A cysteine, the first in a cysteine-glycine-cysteine motif, marked the binding site on the target, a BrxA/BrxB family bacilliredoxin from Acidobacteriota.

The target sequence was: MSNYPENMVTPMRQELVQAGFMELMNSQQVEQALNQKGLTLLVVNSVCGCAAAGARPGVLHALKEGLKFDHLATVFAGMEKEATSKAREYFEGVSPTSPQAAILENGQLKFLMQRPDFLGRSPEEIASTLKKAYQDLARG

The starting design, a 67-residue minibinder, was: NMDFEEFKEEYLESEEYKIDYKDTVKYLREMGMSPEEMEAIMMLYIEEQYDEYLAREEMEEEEEEEQ

Predicted structure:
């Protein structure tokens, strides 16, 4: 498939970038980011409505409530196809969907939200799901 | 495996698409996109969903070969 026009996806990128997410543009950047020490929140961004109404505002809501990650990273499904495919290798055994939100610790997947976890859900509900996963990781 | 036209027909009738479409159009309209621009984006999105379908089918084939 052809890429989406960049000018049409730029606002979708900026929603995350302005909140501190680093955009990963290729496989090397993904490997460097996802293998970092500490907690990483990775968002697989998308043009779809459940990303716009759910995943992006839900993740941002969680961050505003005080969830703290050492690293914030994102790949854009349907734009950076190499980077998206590479990031999904860290979700071994999971069929790919878009959008996704993942928590990794020291390069290891600890929690994953898939498209069904966002579809028809409010940002507040999504943030609560992320908060619970975050708290469970702190307890060990 | 379904080809693209078979996939598209099935996908456009799904509840997943119908729910997502409403939010997608709302967001794109708020961004100031014309109906023509929104239609073009939605066609590319359906193509992206087909690529994800093919990727899932490939994963299932690889898992079967490893067993």
């Amino acid at each position: 498939m052809s890429n989406y026009p960049e000018n049409m996806v730029t606002p979708m990128r900026q929603e995350l970038v302005q909140a501190g997410f680093m955009e990963l543009m290729n496989s090397q950047q993904v490997e460097q980011a996802l293998n970092q020490k500490g907690l990483t929140l990775l968002v697989v961004n998308s043009v779809c409505g459940c990303a716009a109404a759910g995943a992006r505002p839900g993740v941002l809501h969680a961050l505003k409530e005080g969830l703290k990650f050492d690293h914030l990273a994102t790949v854009f499904a349907g734009m950076e196809k190499e980077a998206t495919s590479k990031a999904r290798e860290y979700f071994e055994g999971v069929s790919p969907t878009s959008p996704q939100a993942a928590i990794l610790e020291n390069g290891q997947l600890k929690f994953l939200m898939q498209r069904p976890d966002f579809l028809g859900r409010s940002p507040e509900e999504i943030a609560s799901t992320l908060k619970k996963a975050y708290q469970d990781l702190a307890r060990g | 495996n379904m080809d693209f036209e078979e996939f598209k027909e099935e996908y456009l009738e799904s509840e997943e698409y119908k729910i997502d479409y409403k939010d997608t159009v709302k967001y794109l309209r708020e961004m100031g996109m014309s109906p023509e621009e929104m239609e073009a984006i939605m066609m590319l999105y359906i193509e992206e969903q087909y690529d994800e379908y093919l990727a899932r089918e490939e994963m299932e084939e690889e898992e079967e070969e490893e067993q």

All structures and binding effects described here were model predictions, and experiments might show something different.

The binder met the target mainly through two helices. On helix 2, its D20 hydrogen-bonded to the backbone of target G49 and C50, just after the motif's C48, and formed a salt bridge with target R115. Helix 3 ran from the target's N-terminal segment to the target loop around P96. Each mutant was made from, and compared with, the current lead, which at first was the starting design.

E16L, on binder helix 2, ranked worse. The glutamate had lain against target R115 and L119 and formed a salt bridge with the arginine, whereas leucine kept only the contact with L119. Binder D20 also lost its hydrogen bond to target G49. A hydrophobic contact alone apparently could not make up for the charge pair, and E16 stayed.

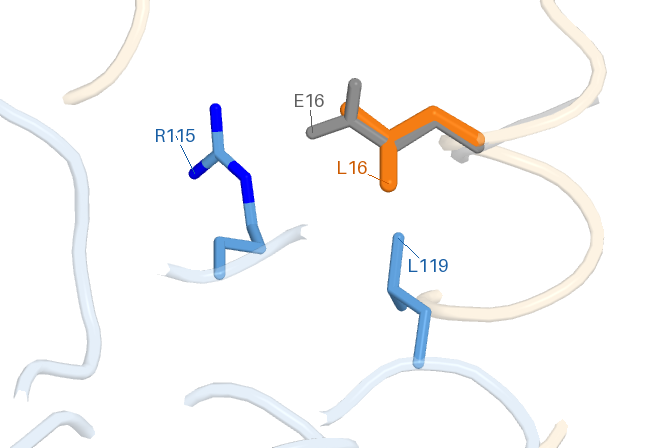
E16L is shown beside target R115 and L119, with the old side chain in gray, the new one in orange and target residues in blue. Dashes in these pictures mark polar contacts in a single prediction; the description keeps to bonds found in a majority of the models.

E48S, on helix 3, gave a predicted loss. The glutamate had rested against target M1, Y4 and G78, making hydrogen bonds to Y4 and the backbone of G78. Serine only grazed Y4. Although it can form hydrogen bonds too, it was probably too short to reach these partners.

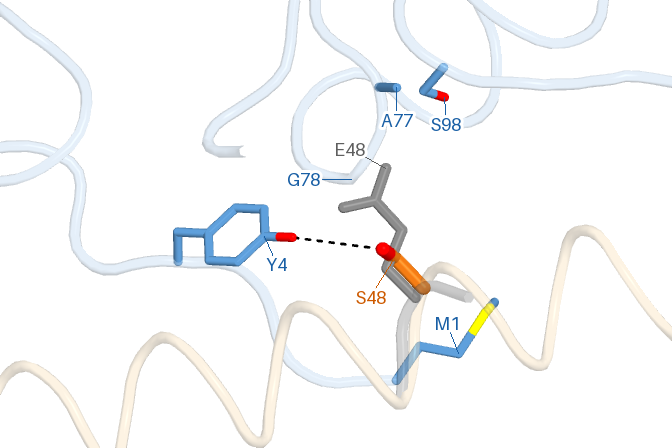
E48S is shown with target M1, Y4, A77, G78 and S98.

With L44Y, one turn earlier on helix 3, the design ranked worse. Leucine had touched target M1, S2 and Y4, while tyrosine lay further along the chain, against N3, Y4 and P5. Binder E47 and E48 both lost contact with target M1, suggesting that the larger ring changed how the target's N-terminus sat against the helix.

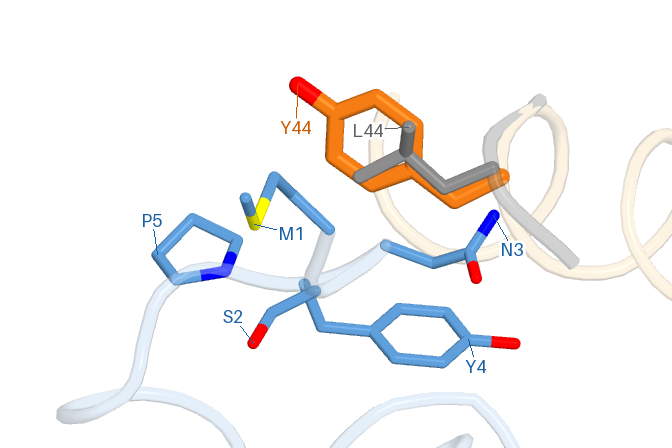
L44Y is shown beside target residues M1 through P5.

M31Y, on helix 2, came out as a predicted loss. Methionine had only brushed target M8, P11 and M12. Tyrosine settled against P11 and M12 and hydrogen-bonded to target E15 and R56. However, binder Y27 lost its own hydrogen bond to target E15 and its contact with M12, while picking up target A53. The two tyrosines may have competed for one patch, so that the new contacts came at a neighbour's expense.

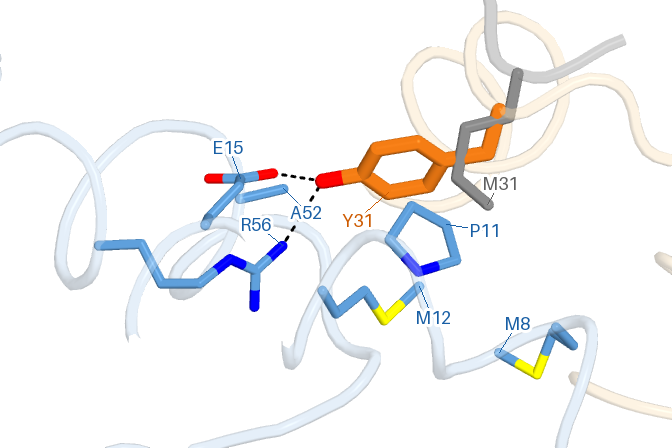
M31Y is shown with target M8, P11, M12, E15, A52 and R56.

The charge reversal E52K, on helix 3, ranked worse. Glutamate had formed a salt bridge with target R88, touched T97 and hydrogen-bonded to S98. Lysine kept the latter interactions and added target P96, but placed a positive charge near R88. On helix 2, binder I19 and D23 lost their contacts with target L119 and A53, respectively. Either the local change or these distant losses could have contributed.

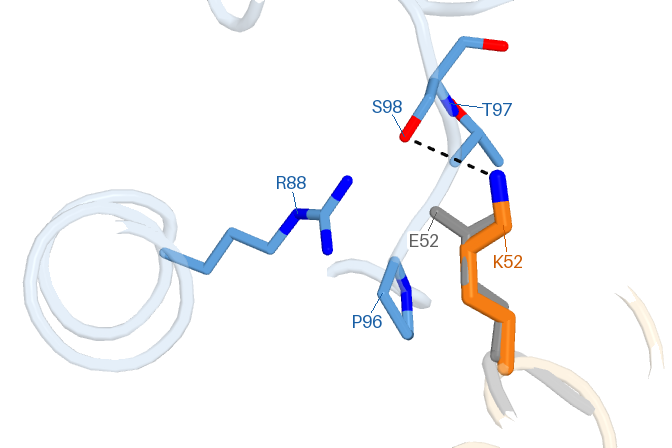
E52K is shown with target R88, P96, T97 and S98.

A40F, on helix 3, ranked better. Alanine had made no lasting contact with the target, but phenylalanine reached target P5. Aromatic rings sit well against proline rings, and this pairing plausibly explained the predicted gain, even though binder L44 lost touch with target M1 and S2. The A40F mutant became the current lead.

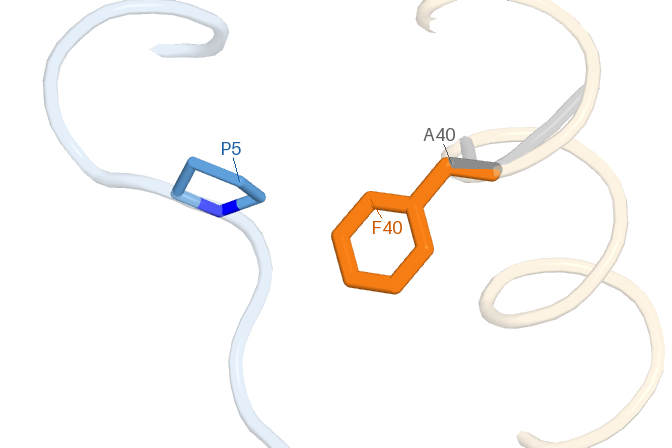
A40F is shown beside target P5.

E47I, also on helix 3, brought a predicted loss against the new lead. The glutamate had only skimmed target M1 and S2, and isoleucine found no stable partner. Elsewhere, binder E48 no longer rested on target G78, and binder M59 left target G93. The slight contacts at position 47 itself did little to explain the result.

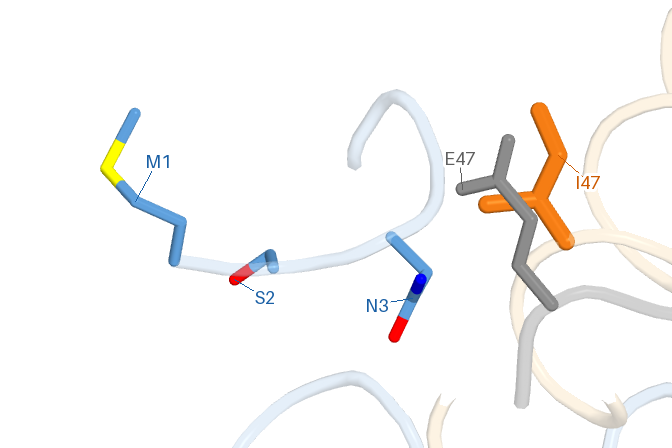
E47I is shown with target M1, S2 and N3.

The E16W mutant ranked worse. Tryptophan lay against target R115 and P116, giving up the glutamate's salt bridge to R115 and its contact with target L119. Both leucine and tryptophan had now fallen short at this helix 2 position, which suggested that the negative charge mattered more than hydrophobic surface.

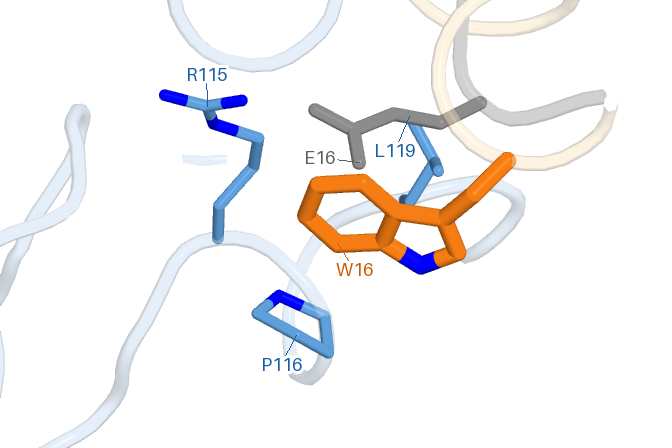
E16W is shown with target R115, P116 and L119.

T24A+M31Q, both on helix 2, produced a predicted gain. Alanine gave up the threonine's hydrogen bond to the backbone of target G49 and only lightly touched C48 and G49. Binder M31 had contacted target P11 and M12 in the current lead, and glutamine retained P11. Meanwhile, binder D20 settled against target C48 and G49, and binder Y27 gained a hydrogen bond to the backbone of target M12, although some packing with target L119, G78 and T97 disappeared. A smaller residue at position 24 may have let the helix sit closer to the cysteine motif, but neither mutation was tested alone. Both were carried forward.

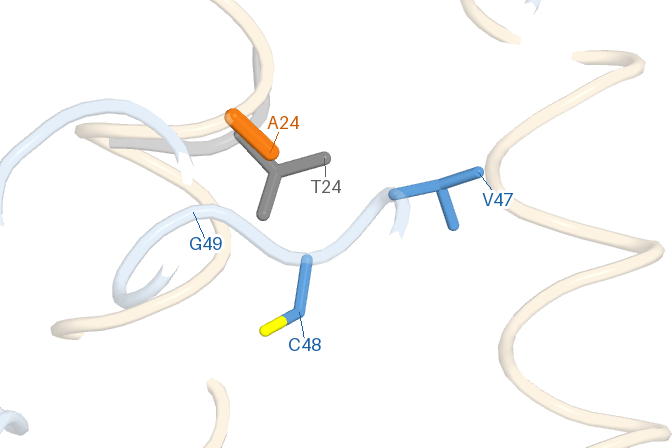
T24A is shown with target V47, C48 and G49.

E66N left the ranking essentially unchanged. At this position, near the binder's C-terminus, neither glutamate nor asparagine engaged the target. A few contacts shifted elsewhere without an evident net effect, and the mutation was not kept.

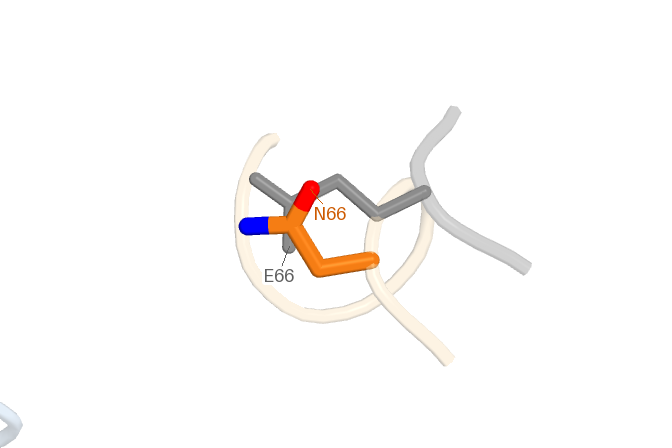
E66N is shown with no target residue close enough to be drawn.

P35K, at the start of helix 3, ranked about level with the current lead. Neither proline nor lysine had a persistent target contact, and the rest of the interface was undisturbed. The proline remained.

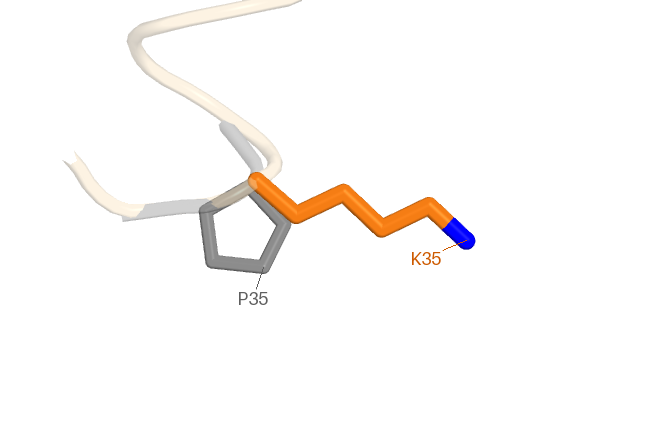
P35K is shown with no target residue within drawing range.

For Y27E, on helix 2, the result was a predicted loss. Tyrosine had nestled against target M12, E15 and A52, hydrogen-bonding to E15 and the backbone of M12. Glutamate still touched M12 and A52 and gained a salt bridge with target R56, but it lost those hydrogen bonds and put a negative charge beside target E15. With both charges present in this patch, a neutral ring bearing a hydroxyl seemed the better match.

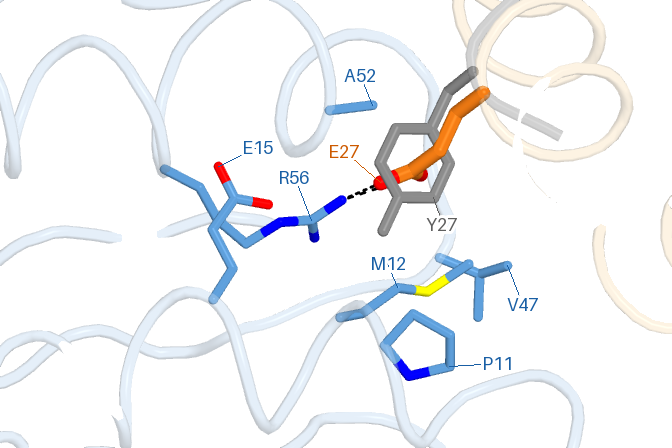
Y27E is shown with target P11, M12, E15, V47, A52 and R56.

M33L+L44Q made no clear difference to the ranking. In the binder loop between helices 2 and 3, leucine lost the methionine's contact with target M8. On helix 3, glutamine touched target Y4 as leucine had done. Binder F40 also lost contact with target M8, and binder E48 no longer lay against Y4. The contacts did not explain why these losses were tolerated, and the pair was not adopted.

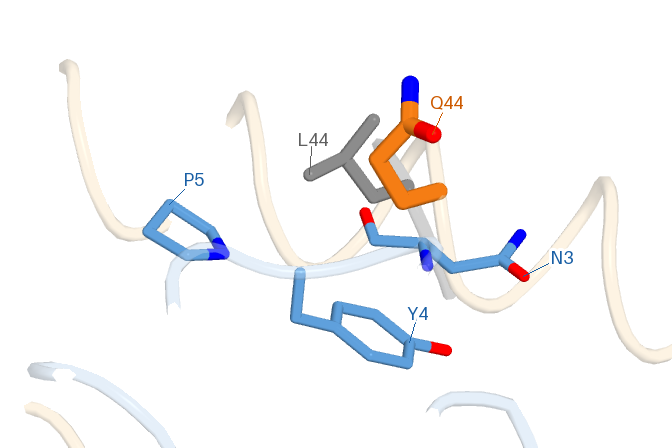
L44Q is shown with target N3, Y4 and P5.

E52R ranked about the same as the current lead. In that lead, binder E52 hydrogen-bonded to target S98 but showed no salt bridge. Arginine instead bonded to the backbone of target P96 and touched T97, while bringing its positive charge near target R88. Its new contacts may have offset the repulsion, or there may have been less to lose than when lysine was tried. A like charge here was thus not always penalized. E52 was retained.

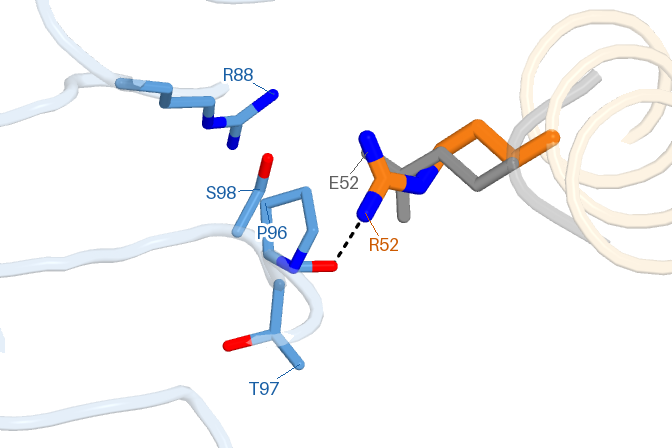
E52R is shown with target R88, P96, T97 and S98.

Y45M, on helix 3, gave a predicted gain. Tyrosine had rested on target V47 and C48 and hydrogen-bonded to target R115. Methionine kept V47 and C48 and also reached target Y4, while binder Y11, on helix 1, took up a hydrogen bond to R115. Binder E52 gained contact with target T97 and a bond to the backbone of S98, though binder Y27 lost its bond to the backbone of target M12. The flexible, nonpolar side chain may have fitted this hydrophobic patch more easily than a rigid ring. This mutant became the current lead.

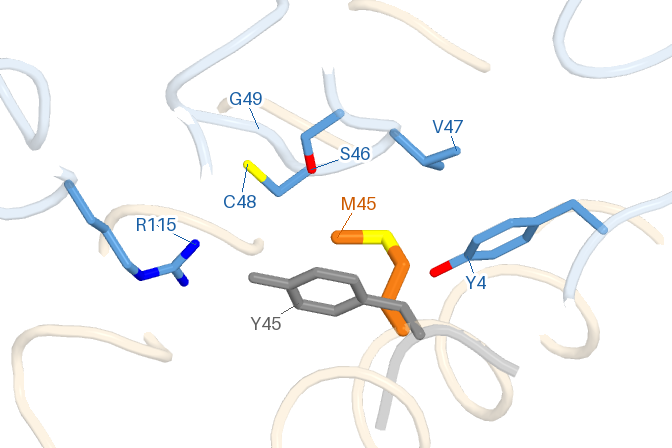
Y45M is shown with target Y4, S46, V47, C48, G49 and R115.

S14T yielded neither a predicted gain nor a loss. The position lay in the binder loop between helices 1 and 2, where neither serine nor the slightly bulkier threonine held a contact with the target. Serine stayed.

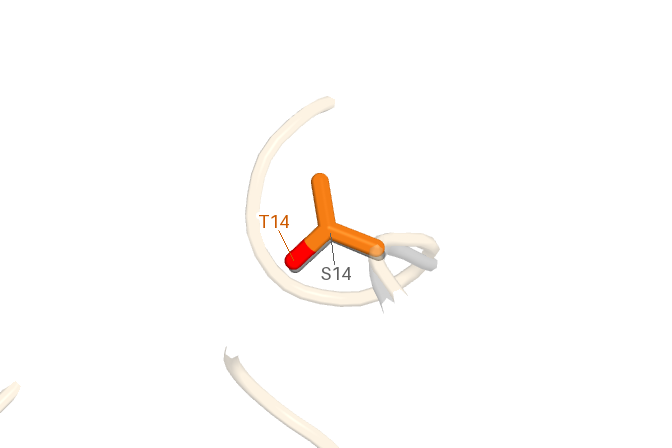
S14T is shown with no target residue near enough to appear.

With E65L, the ranking held steady. Near the end of helix 3, the glutamate had no regular partner on the target, and leucine found no target surface to cover. The current lead was kept.

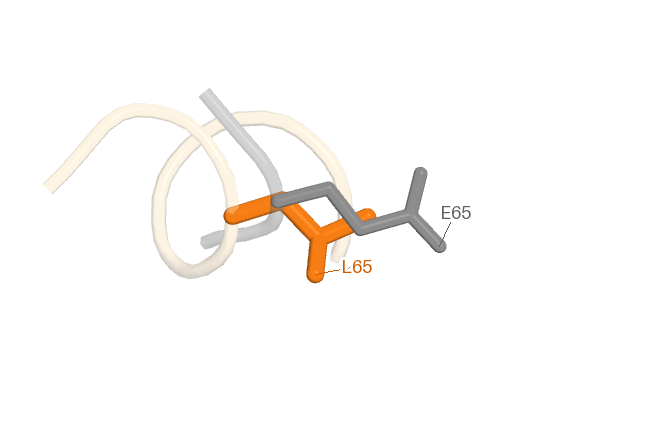
E65L is shown with no target residue close enough to be drawn.

D23N+A24M, on helix 2, ranked on a par with the current lead. Asparagine touched target G49 and A53 just as aspartate had, and methionine reached target V47 where alanine had only grazed G49. Binder E48 and D51 picked up target M1, but binder M45 lost target Y4. These changes may have balanced out, and the pair was not carried forward.

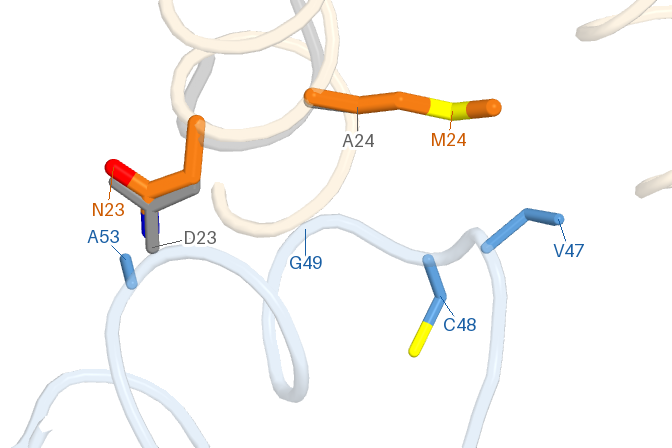
D23N+A24M is shown with target V47, C48, G49 and A53.

The best design overall was therefore T24A+M31Q+A40F+Y45M. It ranked far better than the starting design, and its interface was predicted with confidence.

Its sequence was: NMDFEEFKEEYLESEEYKIDYKDAVKYLREQGMSPEEMEFIMMLMIEEQYDEYLAREEMEEEEEEEQ

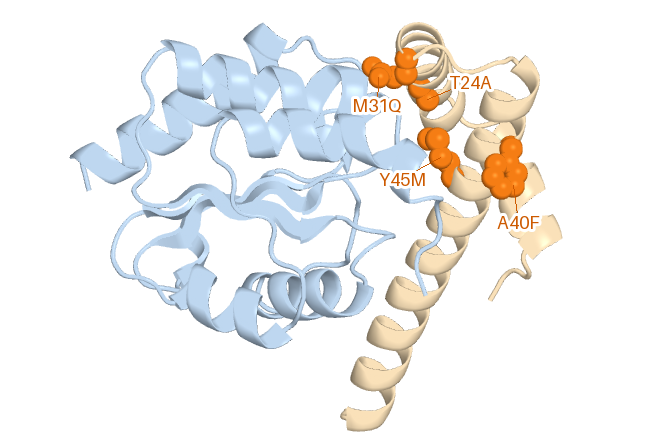
The final complex is shown with the target in pale blue, the binder in pale orange and the side chains that differ from the start as orange spheres.

The predictions favored a binder with well-placed acidic side chains: E16 paired with target R115, and E48 long enough to reach target Y4 and the backbone of G78. Binder D20 linked the cysteine motif to R115, although it was never mutated to test its importance. Binder E52 met target R88 and S98, at a position where arginine was tolerated in one lead and lysine ranked worse in another.

Around these polar contacts, the predictions favored tyrosine at binder position 27 against target M12 and E15, an aromatic ring at 40 against target P5, and a flexible hydrophobic side chain at 45 against target Y4, V47 and C48. Alanine at binder position 24 and glutamine at 31 were favored as a pair. The changes to avoid in the binder were hydrophobic replacements at 16 or 47, a short side chain at 48, a negative charge at 27, and tyrosine at 31 or 44. Mutations at binder positions 14, 35, 65 and 66, which stayed out of reach of the target, left predicted binding about where it was.